# Mutations at a nanobody interface with the Arp2/3 complex 34 kDa subunit

## The starting design

The starting design was a 125-residue nanobody (VHH) directed at the Arp2/3 complex 34 kDa subunit of Eutreptiella gymnastica, possibly a single domain of it. All structures and outcomes here are predictions from a structural model and have not been verified by experiment.

Target sequence: MAVPENLIVNLTFNPPELSILGSIKQGTLDKLMEKLQAHLPQATSSSPGQKSVLEFTYSDSPPHWYAKLPSAYCNEELGQSQFMLIIIDALEHGSEVGGSDWKLKASDAHNHDDSKVTYKFFFVQKV

Starting nanobody: DVQLVESGGGLVQPGGSLRLSCAASGRTSGLIAAGWFRQAPGKEREFVVAIYFDGRTQDAVSLEGRFTISRDNAKNTVYLQINSLRPEDTAVYYCASDSVYTYGGWDEEGLYAYWGQGTLVTVSS

Folding the sequences together gives this model.
């Protein structure tokens, strides 16, 4: 019987930053990026004529995917909540695009001294 | 930065096989995709096949599965196995790679930041 893996998402506002620690598959990352990219014009303010492009980079100390949304601020609570829903939905339905379904098990929030808030989402692989 | 060096090109007979290599050096730990493109004389460079961070591959449908990409992570090397070679496969073959992942355009040249110099494959009797 396969051992379920864990996956952690850190989402910080503002500006929005996202990190993913865990074995996310390409199809799941693509769907997440597609949905988040489509949400940006409605949820963030950006310079006229500039389109923010969501980009992930991979790092190995520790292993994770990281994205920062350049020149973007997500100031509305509803917009921030939609960010969270997109993340949860994409991870919980990863099997639709060849990955795993991840089940949200816990969340936490950390306030920073510089008015940033980091939300942490803990997922367990549905096996 | 990243440097890519292709090798393994040469003259082969129709029906033969060839394996091309693409060795990566430099800051390779962040590379998330590698691909092969080719350019025949007088034609635009075209997508052949790619491999991504989770091992999934994408190939050009018109090439009928004759081109197989694989990766040896211990050697930081990507391979292109070409089978059942035809005269129309004559081209310069380029290796490409990237460390930044964006949605869409995975068979597009613009996705890839790093390119090798190319290796010539000639198919003739």
């Amino acid at each position: 019987m396969a051992v379920p893996e864990n996956l952690i998402v850190n989402l910080t506002f503002n500006p929005p930053e996202l990190s993913i620690l865990g074995s996310i598959k390409q199809g799941t990352l693509d769907k997440l990026m597609e949905k988040l990219q489509a949400h940006l014009p409605q949820a963030t303010s950006s310079s006229p004529g500039q389109k923010s492009v969501l980009e992930f980079t991979y790092s190995d100390s520790p292993p994770h995917w990281y994205a920062k949304l350049p020149s973007a601020y997500c100031n509305e609570e509803l917009g921030q909540s939609q960010f969270m829903l997109i993340i949860i939905d994409a991870l919980e339905h990863g099997s639709e695009v060849g990955g795993s379904d991840w089940k949200l098990k816990a969340s936490d929030a950390h306030n920073h001294d510089d008015s940033k808030v980091t939300y942490k989402f803990f997922f367990v692989q549905k096996v | 930065d990243v440097q890519l060096v292709e090798s393994g090109g040469g003259l082969v007979q129709p029906g033969g096989s060839l394996r091309l290599s693409c060795a990566a050096s430099g800051r390779t730990s962040g590379l998330i995709a590698a691909g092969w493109f080719r350019q025949a004389p007088g034609k635009e460079r075209e997508f052949v096949v790619a491999i991504y961070f989770d091992g999934r591959t994408q190939d050009a449908v018109s090439l009928e599965g004759r081109f197989t990409i694989s990766r040896d992570n211990a050697k930081n090397t990507v391979y292109l196995q070409i089978n059942s070679l035809r005269p129309e496969d004559t081209a310069v073959y380029y290796c490409a790679s990237d460390s930044v992942y964006t949605y869409g355009g995975w068979d597009e040249e613009g996705l890839y930041a790093y390119w090798g110099q190319g290796t010539l494959v000639t198919v003739s009797s």

Residues are numbered sequentially along each chain, not by an antibody scheme. The binder's CDR2 residues Y52, F53 and D54 gathered around Q26 on a target helix. CDR3 lay along that helix and the loop holding target E55 and F56, while CDR1 residue I32 rested on target W65. Each trial was compared with the baseline, the best design up to that point.

## The target helix and the loops facing it

Trial 1, F53Y/Y101W, was predicted to bind more weakly. Binder F53 had lain against target K25, Q26, L29 and W65. Binder Y101 had contacted L29 and M33, hydrogen-bonded to Q26 and D30, and paired backbones with F56. The variant could not be placed reliably. Losing the Y101 hydroxyl may have mattered, though either mutation could have been responsible.

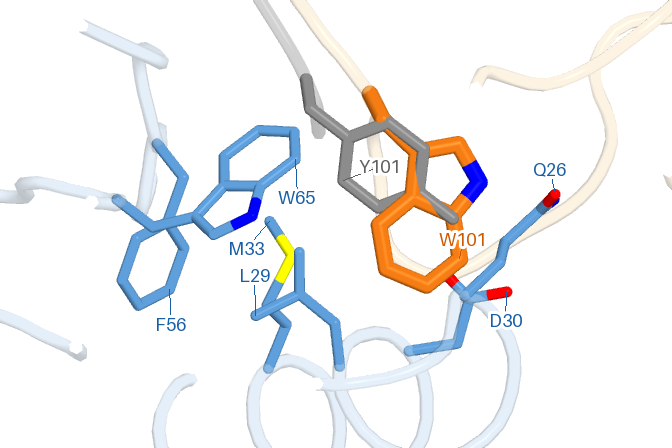
Y101W overlaid on the earlier pose near target Q26, L29, D30 and M33, with the old side chain gray, the new one orange and target residues blue. The close-ups each come from a single predicted structure, whose polar contacts are dashed; only those that persist from model to model count as bonds in the text.

In trial 2, Q58I/Y103R, the modelled interface deteriorated. Binder Q58 had made no steady contact, whereas Y103 had covered target D30, M33 and E34. Arginine might seem suited to those acidic residues, but no dependable pose emerged.

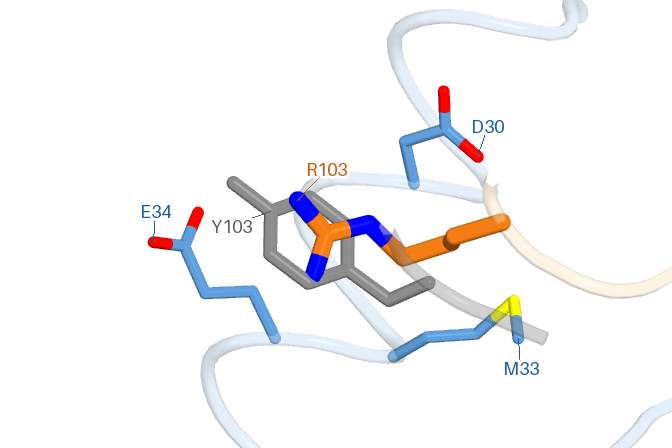
Y103R beside target D30, M33 and E34.

Y52D/D54Y, in trial 3, was predicted to destabilize the complex. Both binder residues had touched target Q26, and D54 had hydrogen-bonded to its backbone. Exchanging ring and carboxylate probably disrupted this arrangement, and the binding mode became uncertain.

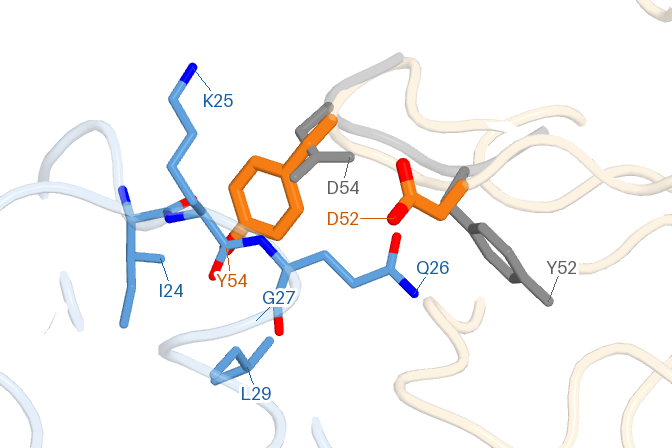
Y52D/D54Y overlaid on the earlier pose near target K25, Q26 and L29.

Trial 4 introduced F53H/S99M and was expected to give a weaker binder. Histidine is more polar than phenylalanine and may have suited target L29 and W65 less well. Binder S99 had only grazed target F56, T57 and Y58. Without a reliable pose, the effects could not be separated.

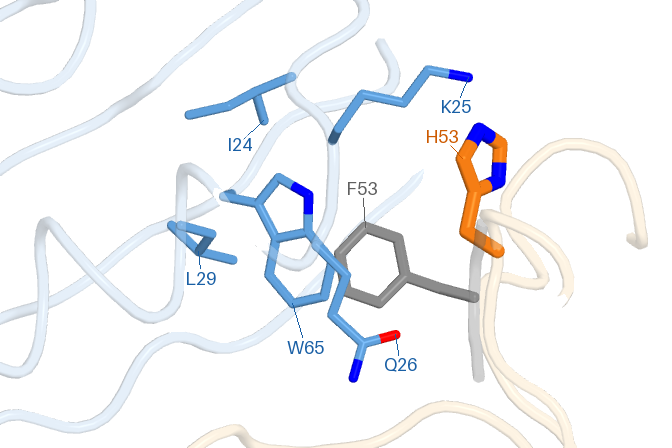
F53H among target K25, Q26, L29 and W65.

## CDR3 and the CDR1 edge

S99T/V100A (trial 5) was predicted to diminish binding. Alanine offers less surface than the binder valine that had rested on target E55, and threonine added a branch next door. The model found no convincing placement.

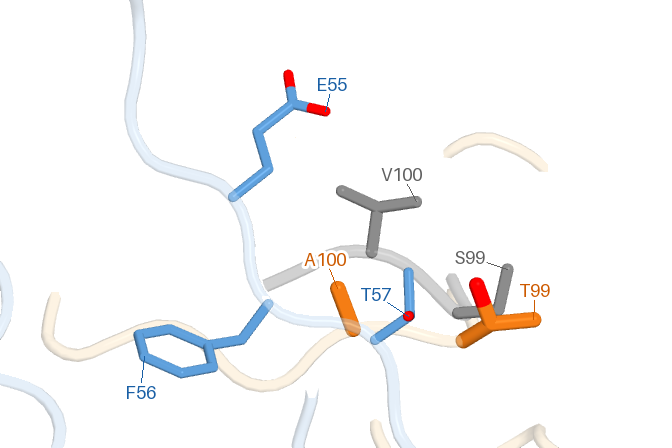
S99T/V100A overlaid on the earlier pose near target E55, F56 and T57.

Trial 6, Y103L, left predicted binding essentially unchanged. Leucine touched target D30, M33 and E34 as tyrosine had, suggesting that neither ring nor hydroxyl was essential. The mutation was not adopted.

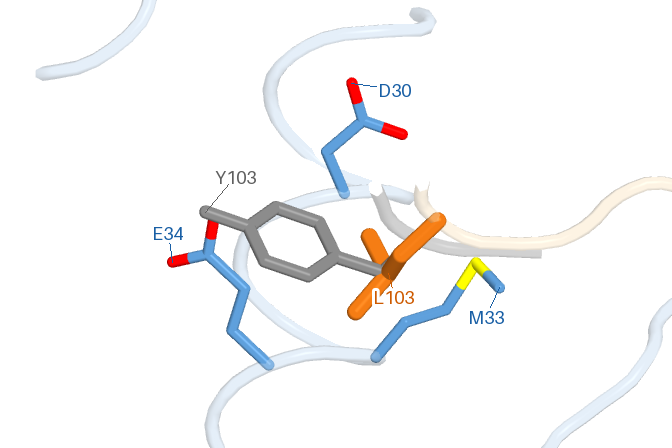
Y103L against target D30, M33 and E34.

With R56Q/T102D in trial 7, the nanobody was predicted to bind more weakly. Binder R56 had only brushed target Q26 and G27, while T102 had contacted target E55. Aspartate beside that glutamate could be repulsive, although the pose was too uncertain to tell.

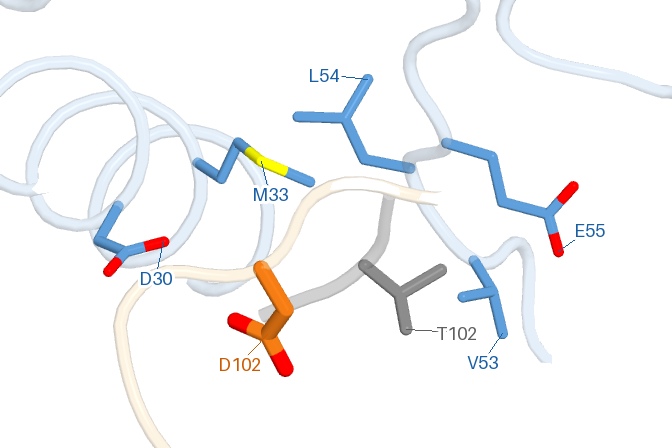
T102D overlaid on the earlier pose near target D30, L54 and E55.

Trial 8 tested G30S, and the modelled interface deteriorated. This CDR1 glycine had made only marginal contact with target Y58, which did not explain why the variant lacked a settled pose. The starting design remained the baseline.

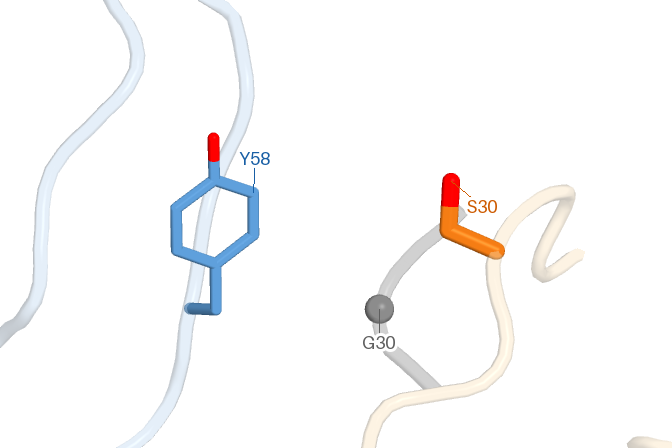
G30S overlaid on the earlier pose beside target Y58.

## Around target W65 and Y58

Y52F/F53W, in trial 9, was predicted to bind more tightly and became the baseline. Binder F52 still touched target Q26. W53 kept the contacts with target K25, Q26, L29 and W65 and added a hydrogen bond to the I24 backbone, which an indole NH can donate and phenylalanine cannot. That bond plausibly helped, though neither mutation was tested alone.

Nearby, binder D54 gained contact with target K25, and binder R56 met Q26 and hydrogen-bonded to the target V97 backbone. Binder Y101 lost its packing against Q26, and Y103 its contact with D30.

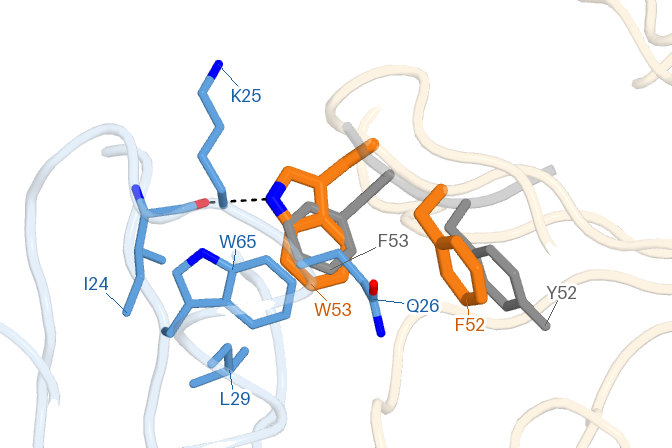
Y52F/F53W beside target I24, K25, Q26, L29 and W65.

Trial 10 repeated G30S, which was now predicted to stabilize the complex and was carried forward. Serine still only skimmed target Y58, but the binder's Y101 and Y103 regained their packing against Q26 and D30. The effect was probably indirect and, given trial 8, dependent on the surrounding sequence.

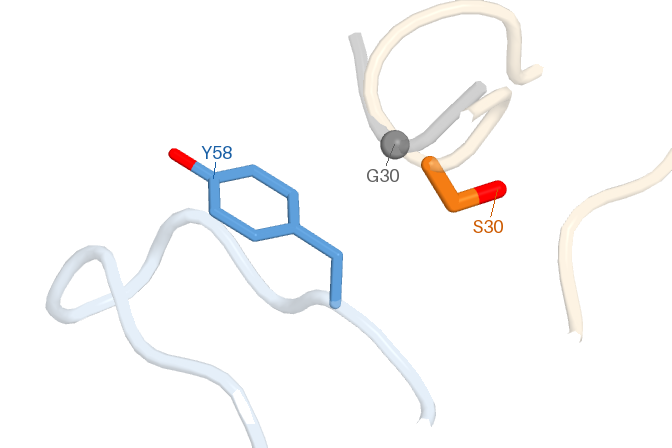
G30S next to target Y58.

In trial 11, I32V/D54T was expected to give a much weaker binder, with no well-defined pose. Valine shortened the binder side chain that had reached target Y58 and W65. Threonine replaced the carboxylate that had sat by target K25 and the Q26 backbone. Either loss could have been costly.

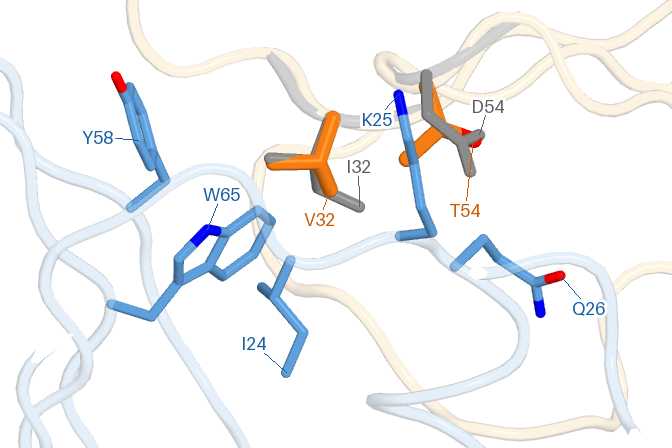
I32V/D54T overlaid on the earlier pose near target K25, Q26, Y58 and W65.

The modelled interface deteriorated sharply with S30F/V100I in trial 12. Both mutations added bulk, one near target Y58 and the other where binder V100 had met target E55 and T57. Crowding was possible, but no trustworthy placement was available to show it.

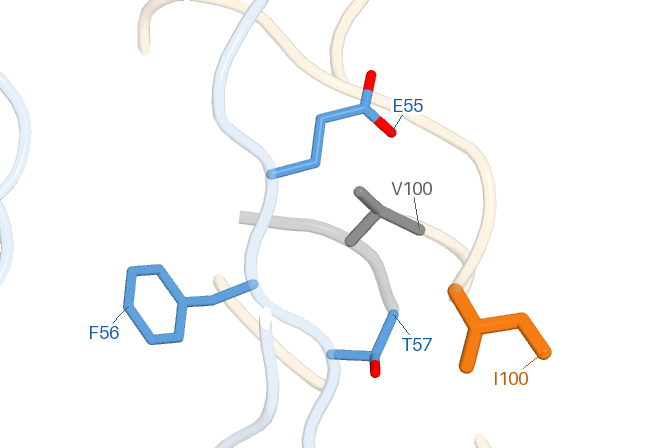
V100I overlaid on the earlier pose near target E55, F56 and T57.

## The polar rim

R56K (trial 13) was predicted to diminish binding greatly. Binder R56 had hydrogen-bonded to target Q26 and the V97 backbone. Lysine preserved the charge, yet the pose became unreliable, suggesting that positive charge alone was not enough.

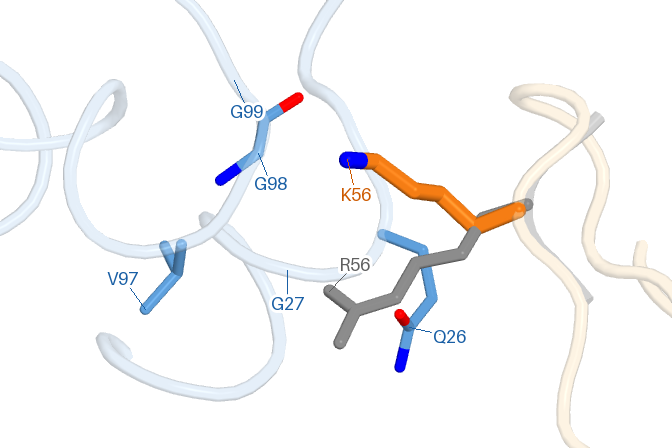
R56K overlaid on the earlier pose near target Q26, G27 and V97.

Trial 14, D54E/T102S, was predicted to destabilize the complex severely, leaving no clear binding mode. The longer glutamate may have missed the hydrogen bond that binder D54 made to the target Q26 backbone. Serine also lacked threonine's methyl group where the binder met target E55.

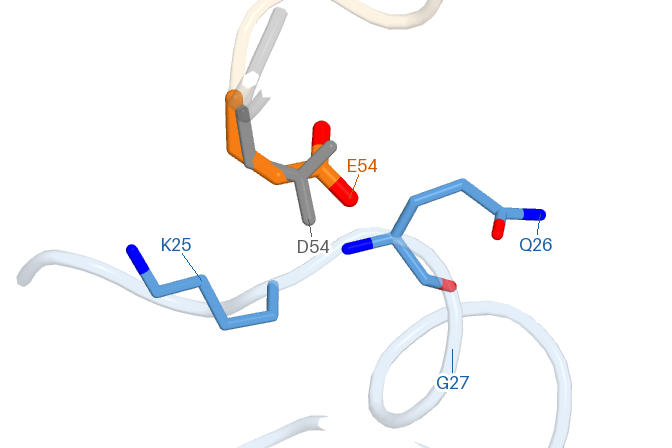
D54E overlaid on the earlier pose near target K25, Q26 and G27.

With S29K in trial 15, the design was expected to be a far weaker binder. Binder S29 had hydrogen-bonded to target D60. Lysine could in principle form a salt bridge there, but the variant had no credible pose, perhaps because the site suited a short donor.

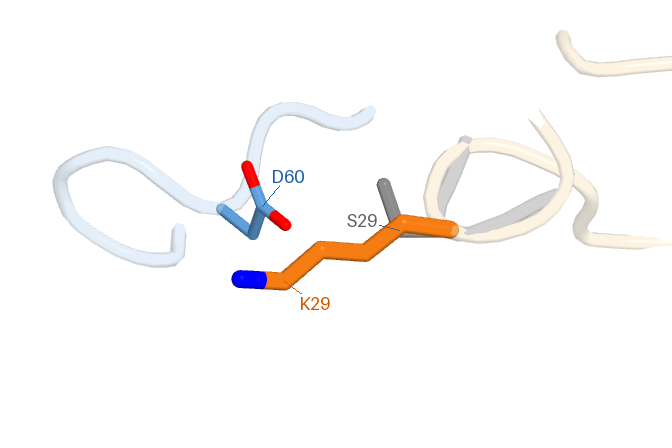
S29K overlaid on the earlier pose beside target D60.

Trial 16, W53K/R56L, was predicted to bind much more weakly and could not be positioned with any certainty. Lysine replaced the binder ring that had covered target L29 and W65, bringing a like charge near K25. Leucine could not reproduce the side-chain hydrogen bonds of binder R56.

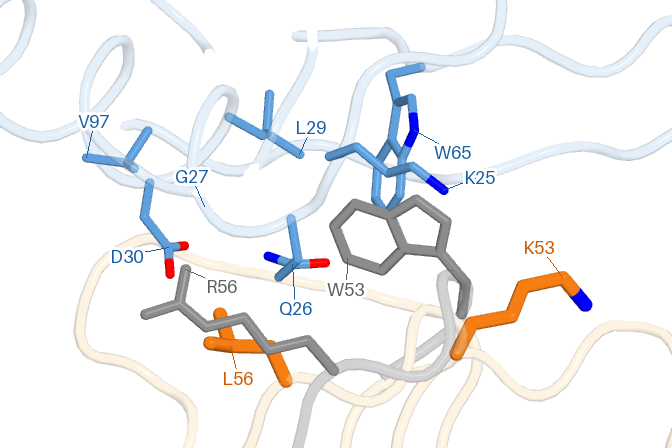
W53K/R56L near target K25, Q26, L29, W65 and V97.

## Binder position 56 and CDR3

In trial 17, R56S/Y103L, the modelled interface improved, and both mutations entered the baseline. Binder S56 retained a hydrogen bond to target Q26 but not to V97, and L103 touched target D30 and E34 but no longer M33. Binder S29 gained packing against target D60, while W53 lost contact with K25. These shifts did not clearly explain the gain. The neutral result of Y103L in trial 6 hinted at a role for serine, but came from a different background.

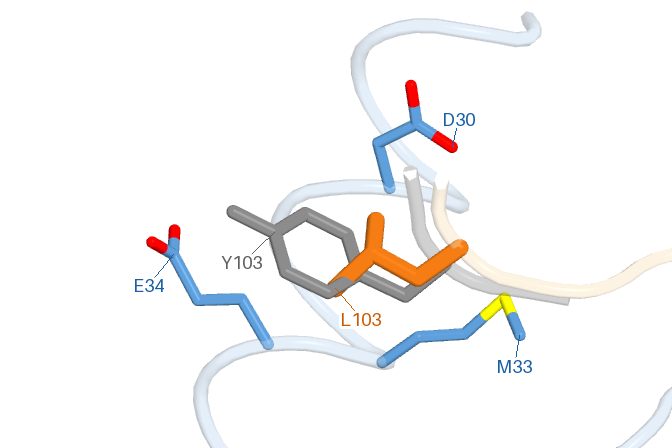
Y103L alongside target D30, M33 and E34.

S56K/S99N, in trial 18, was predicted to diminish binding and was not kept. Binder N99 formed a backbone-to-backbone hydrogen bond with target Y58, but K56 touched Q26 without hydrogen-bonding to it. That loss may have outweighed the new bond, consistent with the result for lysine in trial 13.

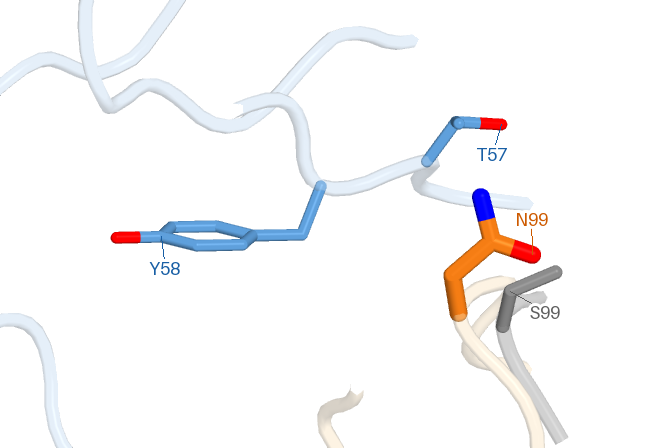
S99N beside target T57 and Y58.

## The interface as a whole

The best design came from trial 17 and carried G30S/Y52F/F53W/R56S/Y103L. It was predicted to bind far more tightly than the starting nanobody, and its modelled interface was well defined.

Final nanobody: DVQLVESGGGLVQPGGSLRLSCAASGRTSSLIAAGWFRQAPGKEREFVVAIFWDGSTQDAVSLEGRFTISRDNAKNTVYLQINSLRPEDTAVYYCASDSVYTLGGWDEEGLYAYWGQGTLVTVSS

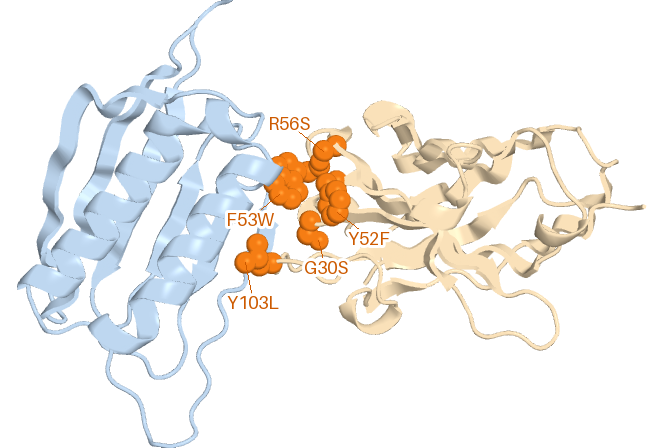
The final complex, with the target pale blue, the binder pale orange and side chains differing from the start as orange spheres.

The predictions favored a binder that surrounds target Q26 and covers the hydrophobic surface at L29, M33 and W65. In CDR2, this meant F52 against Q26, tryptophan at 53 spanning L29 and W65 while bonding to the I24 backbone, and short hydrogen-bonding residues, D54 and S56, beside Q26. In CDR3, they favored retaining Y101, with its bonds to target Q26, D30 and F56, and the compact V100 and T102 against target E55. Position 103 accepted leucine or tyrosine. In CDR1, the favored residues were S29 at target D60, I32 on target Y58 and W65, and serine at 30, the last only once F52 and W53 were present.

The predictions argued against lysine at binder positions 29 and 56. Less firmly, because the mutations came in pairs, they disfavored histidine or lysine at 53, replacing D54 or Y101, resizing V100, and adding charge at 102 or 103.